The target is a stress-response A/B barrel domain-containing protein from Ktedonobacteria.

Target sequence: MVTHVVLVQPKAETTKEQIETVLKQAQALKDIIPGIQDAHGGKNLSQHTQGYQYGLVMHFDSMQHLQEYLPHPAHLIVAKEIVSLSDNLIEFNLAQ

Starting antibody Fv, numbered sequentially along each chain: VH: EVQLVQSGAEVKKPGASVKVSCKASGYTGLYVYDHWVRQAPGQGLEWIGYIRADYGTTTYARKFQGRVTMTADTSTSTVYMELSSLRSEDTAVYYCARAELPFSGAMAYWGQGTLVTVSS VL: DVQVTQSPSSLSASVGDRVTITCRSSQSLDPEIAKKMLSWYLHKPGKAPQLLIYEGSTRASGVPDRFSGSGSGTDFTLTISSLQPEDFATYYCQQAGPKSVTFGQGTKVEIK

Every structure and binding outcome here comes from prediction, and nothing has been measured.

## Heavy Y55R

We begin in CDR-H2 with the replacement Y55R. Heavy Tyr55 rests against target Met63 and Leu70 and hydrogen-bonds to Glu91 and Asn93.

The variant is far less likely to bind, by the model, so the starting design remains the running best. No reliable binding arrangement emerges. Arginine could in principle pair with target Glu91, but it probably cannot stand in for a ring that supplies both packing and a well-placed hydroxyl.

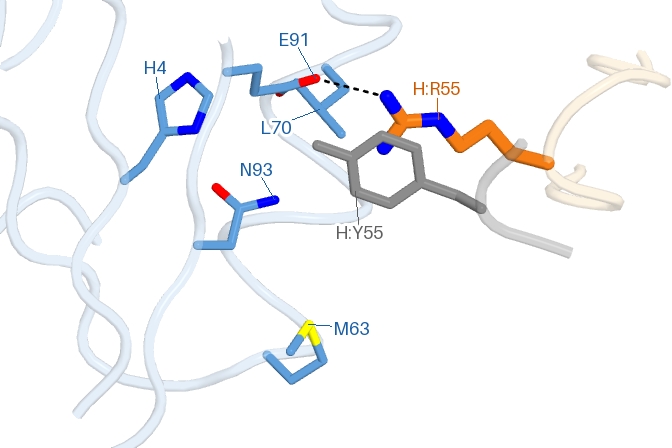
Heavy Y55R, with the old side chain in gray, the new in orange, and target His4, Met63, Leu70, Glu91 and Asn93 in blue. Throughout, dashed lines are the polar contacts of just the one model drawn; a bond that most other predictions lack is treated as absent in the text.

## Heavy Y31Q

Now take Y31Q in CDR-H1. Heavy Tyr31 lies against target His75 and Ala79, and it too hydrogen-bonds to Glu91.

By the score, this variant is far inferior, and the model cannot place it with confidence. Glutamine can still form hydrogen bonds, which suggests that the missing ring is the problem.

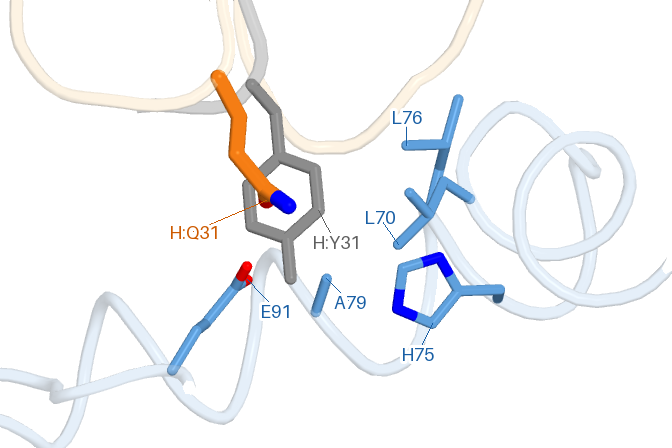
Heavy Y31Q, laid onto the earlier design's pose, near target His75, Ala79 and Glu91.

## Heavy L30E

Next door, L30E puts a charge in place of heavy Leu30, which only grazes target Val83 and Leu89.

We get what is expected to be a much weaker binder, with no dependable picture of the complex. A carboxylate may be unwelcome beside those hydrophobic residues, although such faint contacts hardly explain so large an effect.

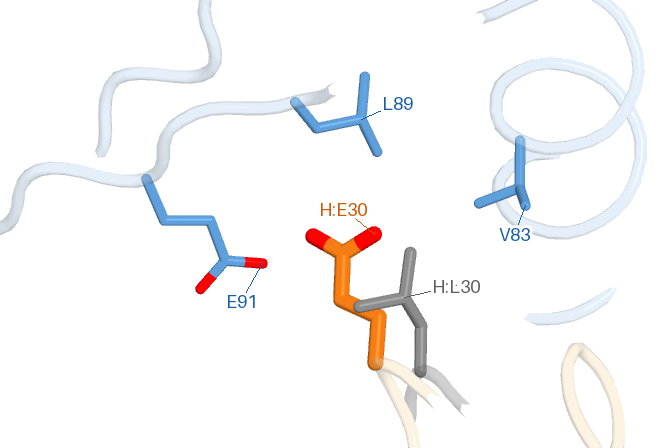
Heavy L30E, overlaid on the earlier pose, with target Val83, Leu89 and Glu91.

## Light M37F

Over in CDR-L1, light Met37 touches target Pro73. M37F exchanges its flexible side chain for a rigid ring.

The result is inferior by the score. Light Phe37 keeps target Pro73 and adds Leu76 and Ile77, while the heavy chain gains contacts with target Leu70 and Leu89. However, light Ile33 loses target Ala74, and light Pro98 loses target His72. The ring may win its contacts by displacing its neighbours.

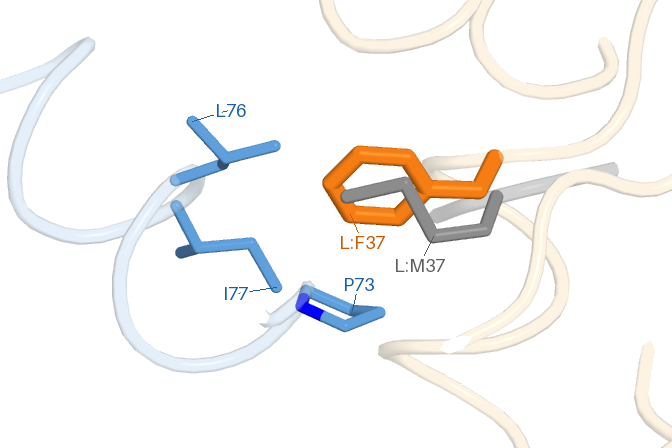
Light M37F beside target Pro73, Leu76 and Ile77.

## Heavy R52V

Heavy Arg52, in CDR-H2, just brushes target Leu70. R52V makes it short, branched and uncharged.

Binding becomes far less likely, by the model, and the placement of the antibody is uncertain. The target contacts do not explain this; perhaps the arginine supports the shape of its own loop.

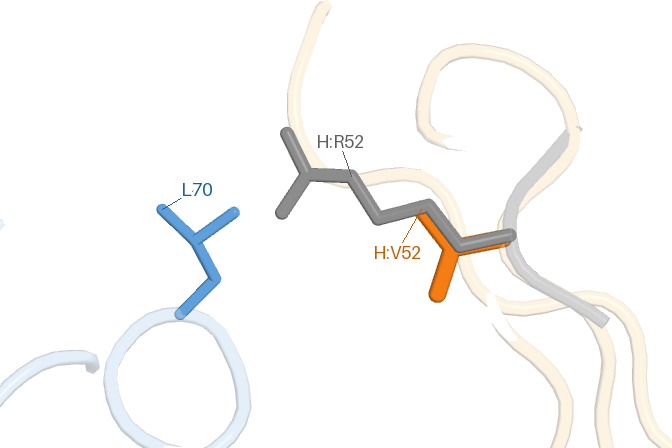
Heavy R52V, superimposed on the earlier pose, next to target Leu70.

## Heavy Y31D

With Y31D we return to heavy Tyr31, its packing against target His75 and Ala79, and its hydrogen bond to Glu91.

This variant is expected to be a far weaker binder than the running best, and it yields no trustworthy complex. As with glutamine, the ring is gone, and aspartate may also repel target Glu91.

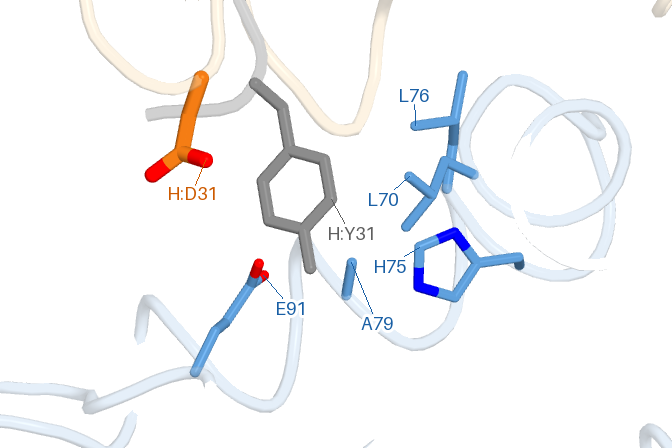
Heavy Y31D, laid onto the earlier pose, among target His75, Ala79 and Glu91.

## Heavy L30G

L30G removes the side chain of heavy Leu30, along with its glancing contact with target Val83 and Leu89.

The variant is far inferior by the score, again without a convincing pose. Since both glycine and glutamate fare badly, charge cannot be the whole story. The leucine may help organize CDR-H1.

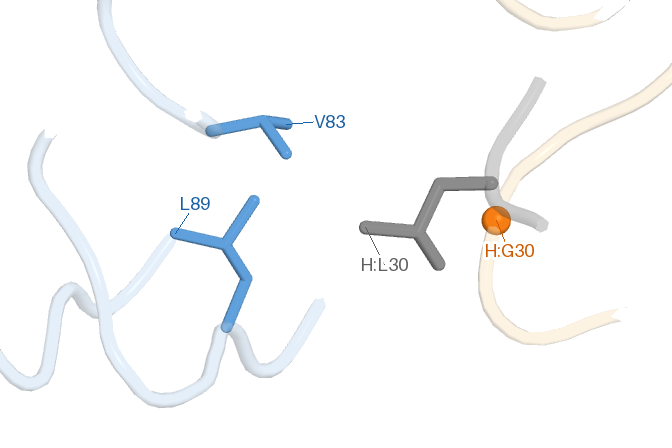
Heavy L30G, overlaid on the earlier pose, near target Val83 and Leu89.

## Heavy P102D

We move to CDR-H3 for P102D. Heavy Pro102 takes part in a backbone hydrogen bond with target Lys80.

By the model, this variant is more likely to bind, and it becomes the running best. Heavy Asp102 keeps the same hydrogen bond, so no new contact accounts for the gain. A negative charge near the lysine may help, as may freeing the backbone from proline's ring.

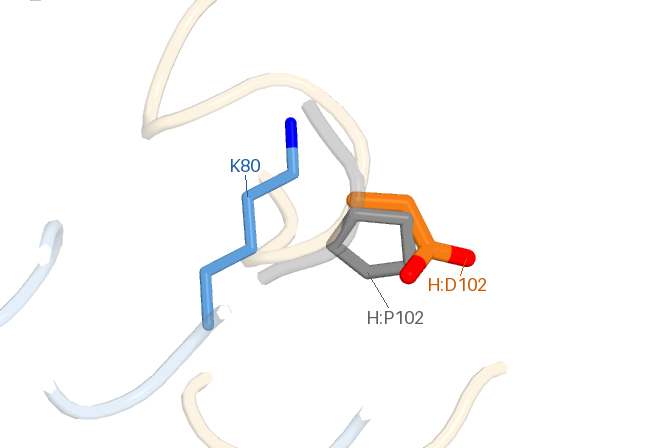
Heavy P102D alongside target Lys80.

## Light I33N

Carrying heavy Asp102 forward, we come to I33N in CDR-L1. Light Ile33 sits on a helical patch formed by target Pro73, Ala74 and Ile77.

A much weaker binder is expected. Light Asn33 holds only target Pro73, and light Pro98 loses its contact with that same proline. Light Lys99 gains a salt bridge to target Glu68, and heavy Leu30 settles against target Leu89, but these do not compensate. A polar amide seems poorly suited to this nonpolar patch.

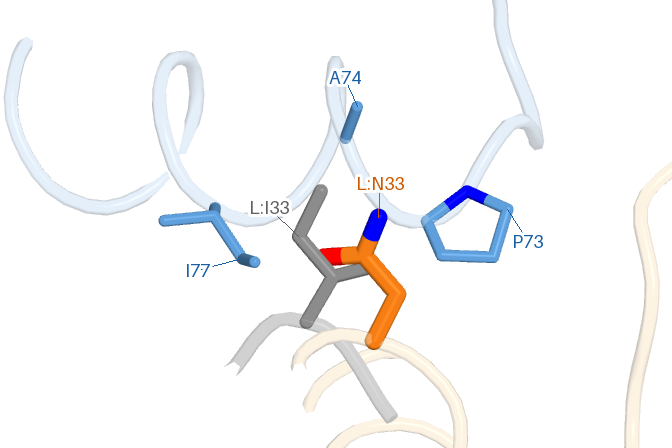
Light I33N facing target Pro73, Ala74 and Ile77.

## Heavy T57L

Back in CDR-H2, heavy Thr57 leans on target Gln67. T57L makes the side chain longer and hydrophobic.

This one is superior by the score, and we keep it in the running best. Heavy Leu57 retains target Gln67 and also reaches Pro71. The likely benefit is that leucine covers more of the target's nonpolar surface.

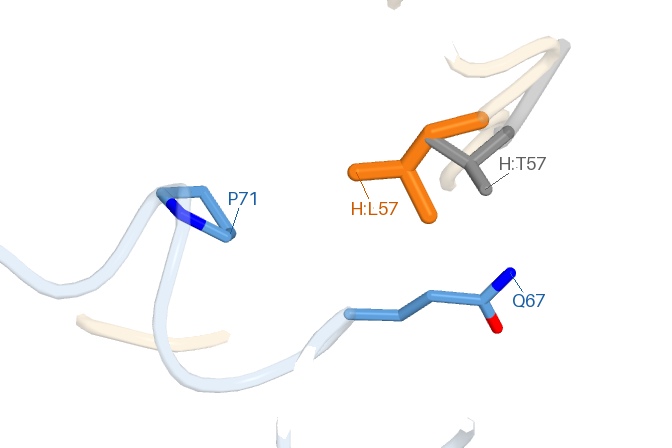
Heavy T57L with target Gln67 and Pro71.

## Light I33Y

What about an aromatic ring where light Ile33 meets target Pro73, Ala74 and Ile77? That is I33Y.

The model makes it less likely to bind than the running best. Light Tyr33 touches the same residues, but light Met37 loses a contact it has by now made with target Ile77. The larger side chain may crowd the loop.

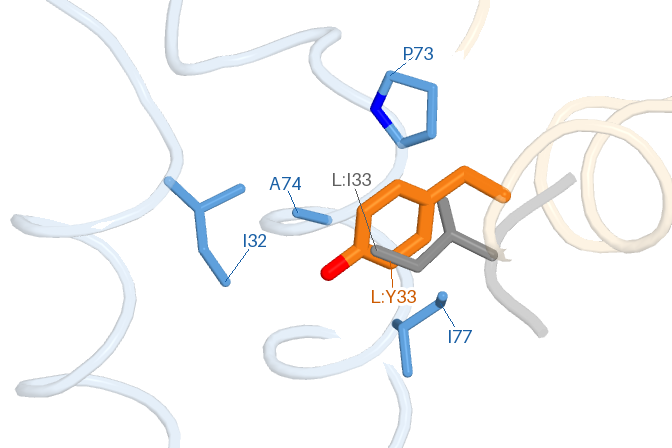
Light I33Y near target Ile32, Pro73, Ala74 and Ile77.

## Heavy S104L

In CDR-H3, heavy Ser104 scarcely reaches target Lys80. The replacement here is S104L.

The variant is expected to be a stronger binder and takes over as the running best. Heavy Leu104 nestles against target Leu76, Ile77 and Lys80, while light Met37 gives up target Leu76 and Ile77. Leucine appears to cover this hydrophobic face of the helix well enough to make the trade worthwhile.

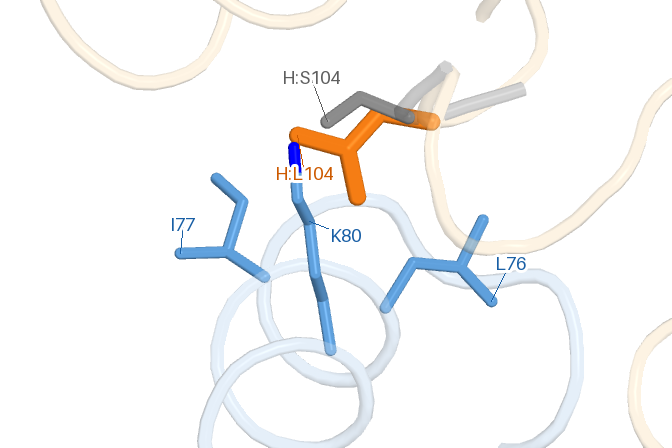
Heavy S104L beside target Leu76, Ile77 and Lys80.

## Heavy L104H

We stay at that position for L104H, replacing the heavy Leu104 that now lies against target Leu76, Ile77 and Lys80.

Histidine is inferior by the score, so leucine stays. Heavy His104 keeps target Ile77 and Lys80 but leaves Leu76 to light Met37. A flat, more polar ring probably fits this surface less well than an aliphatic side chain.

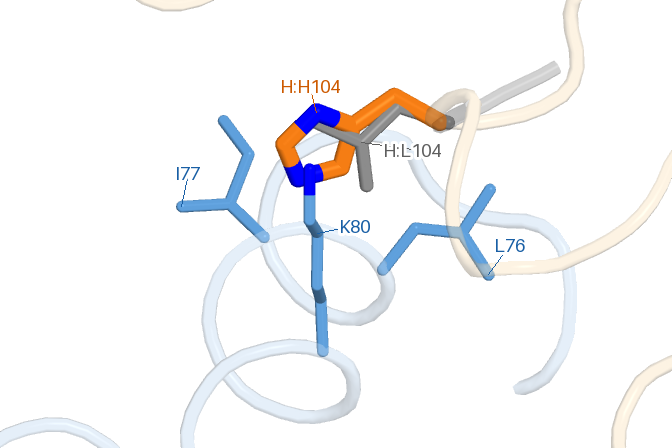
Heavy L104H with target Leu76, Ile77 and Lys80.

## Heavy Y55R in a new setting

Y55R comes up again, now alongside heavy Leu57, Asp102 and Leu104. Here heavy Tyr55 contacts target Leu70 and hydrogen-bonds to Glu91 and Asn93.

The variant is expected to be a weaker binder, though the drop is smaller than before. This time we can read the contacts: heavy Arg55 forms a salt bridge with target Glu91 but loses Leu70 and Asn93. The charge pair apparently does not repay those losses.

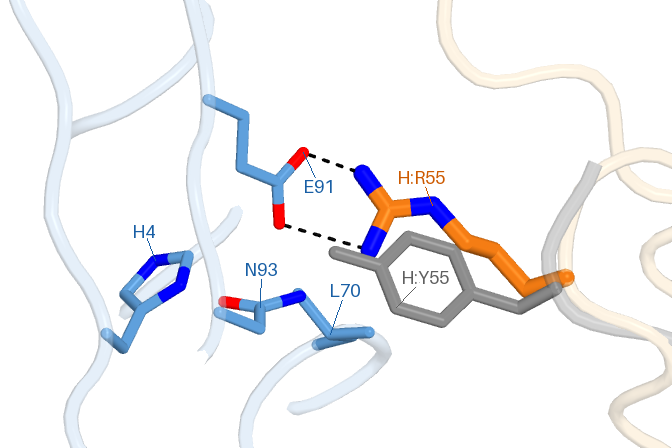
Heavy Y55R among target His4, Leu70, Glu91 and Asn93.

## Heavy Y31F

Y31F removes just the hydroxyl of heavy Tyr31, which in the running best touches target Val83 and hydrogen-bonds to Glu91.

The two designs are about level by the score, and we keep tyrosine. Heavy Phe31 loses the hydrogen bond and rests on target Ala79, while heavy Leu30 picks up target Val83. Taken with glutamine and aspartate, this suggests that the ring matters more than the hydroxyl, although those were tried in the starting design.

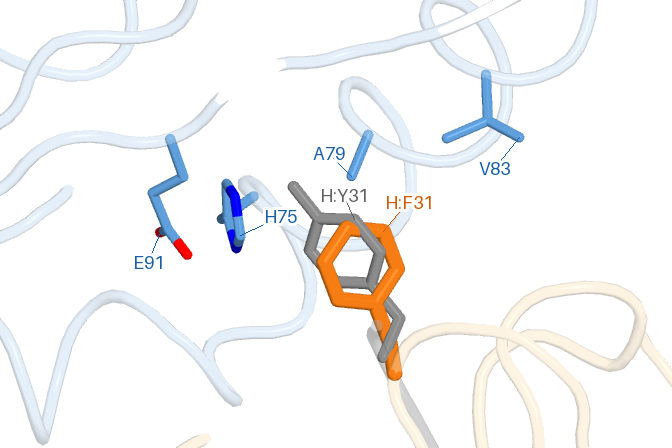
Heavy Y31F near target His75, Ala79, Val83 and Glu91.

## Heavy L101W

Heavy Leu101, in CDR-H3, spans target Leu76, Ala79, Lys80 and Val83. L101W puts a much larger side chain there.

Binding is about as likely as before, by the model, and the running best is unchanged. Heavy Trp101 keeps target Lys80 and Val83 and trades Leu76 and Ala79 for Ser84. The packing seems to shift along the helix with no net benefit.

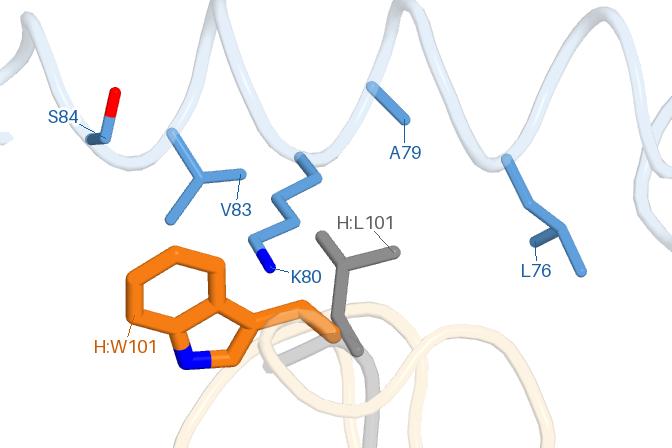
Heavy L101W alongside target Leu76, Ala79, Lys80, Val83 and Ser84.

## Light I33L

I33L moves the branch point of light Ile33, the side chain covering target Pro73, Ala74 and Ile77.

We expect a binder of similar strength, so isoleucine remains. Light Leu33 holds target Pro73 and Ala74 but lets go of Ile77. Set beside asparagine and tyrosine, it points to a preference for a medium-sized aliphatic residue.

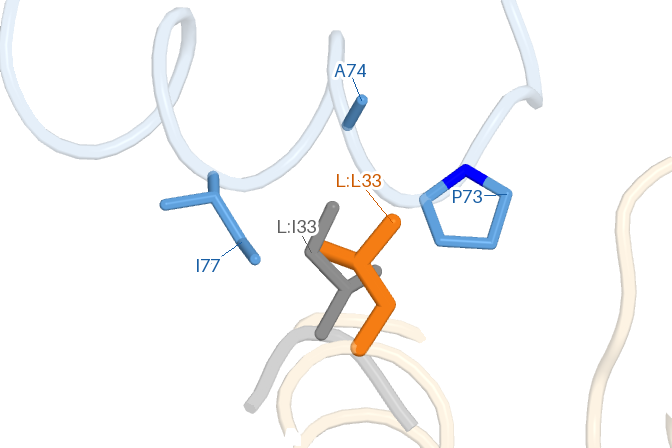
Light I33L beside target Pro73, Ala74 and Ile77.

## Light K99T

In CDR-L3, K99T shortens light Lys99 and removes its charge. In the running best, this lysine has no persistent contact with the target.

By the score, little changes, and the replacement is not kept. Light Thr99 finds no regular partner either, which fits a position that contributes little to the interface.

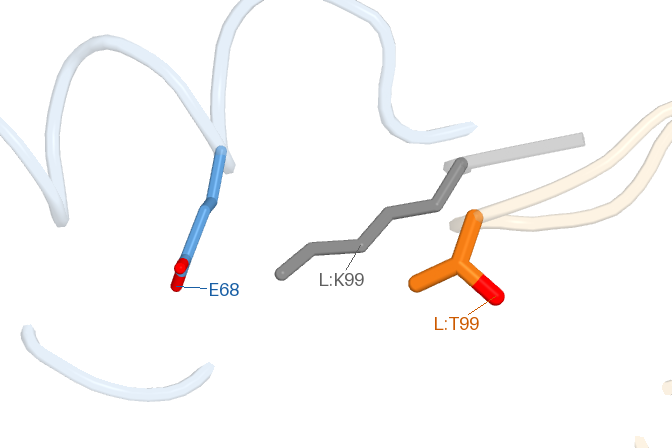
Light K99T with target Glu68.

## What the predictions favor

The best design overall carries heavy T57L/P102D/S104L. It is far superior to the start by the score, and its interface is predicted with confidence.

Final sequence: VH: EVQLVQSGAEVKKPGASVKVSCKASGYTGLYVYDHWVRQAPGQGLEWIGYIRADYGLTTYARKFQGRVTMTADTSTSTVYMELSSLRSEDTAVYYCARAELDFLGAMAYWGQGTLVTVSS VL: DVQVTQSPSSLSASVGDRVTITCRSSQSLDPEIAKKMLSWYLHKPGKAPQLLIYEGSTRASGVPDRFSGSGSGTDFTLTISSLQPEDFATYYCQQAGPKSVTFGQGTKVEIK

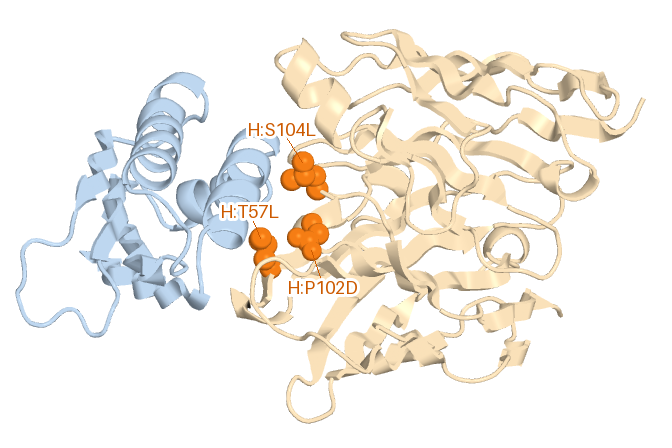
The whole final complex, with the target in pale blue, the binder in pale orange, and the side chains of heavy T57L/P102D/S104L as orange spheres.

So what does this target want? The predictions favor hydrophobic cover along its helix from Pro73 to Val83. Heavy Leu101 and Leu104 supply this around target Leu76 and Lys80, with tryptophan tolerated at heavy position 101. Isoleucine or leucine suits light position 33, while light Leu29, Met37 and Pro98 also gather around target Pro73 and light Lys36 lies against target Ile77. Target Lys80 has acidic company: a salt bridge from light Glu55 and a backbone hydrogen bond with heavy Asp102.

Beside the helix, the model prefers an aromatic ring at heavy position 31, tyrosine at heavy position 55 to reach target Leu70, Glu91 and Asn93, and leucine at heavy position 57 against target Gln67. Heavy Tyr33, never varied, engages target Leu70 and Pro71.

The predictions argue against polar replacements for these rings and aliphatic side chains, and against bulky aromatics at light positions 33 and 37. They also favor keeping heavy Leu30 and Arg52, which appear to matter far more than their slight contact with the target would suggest.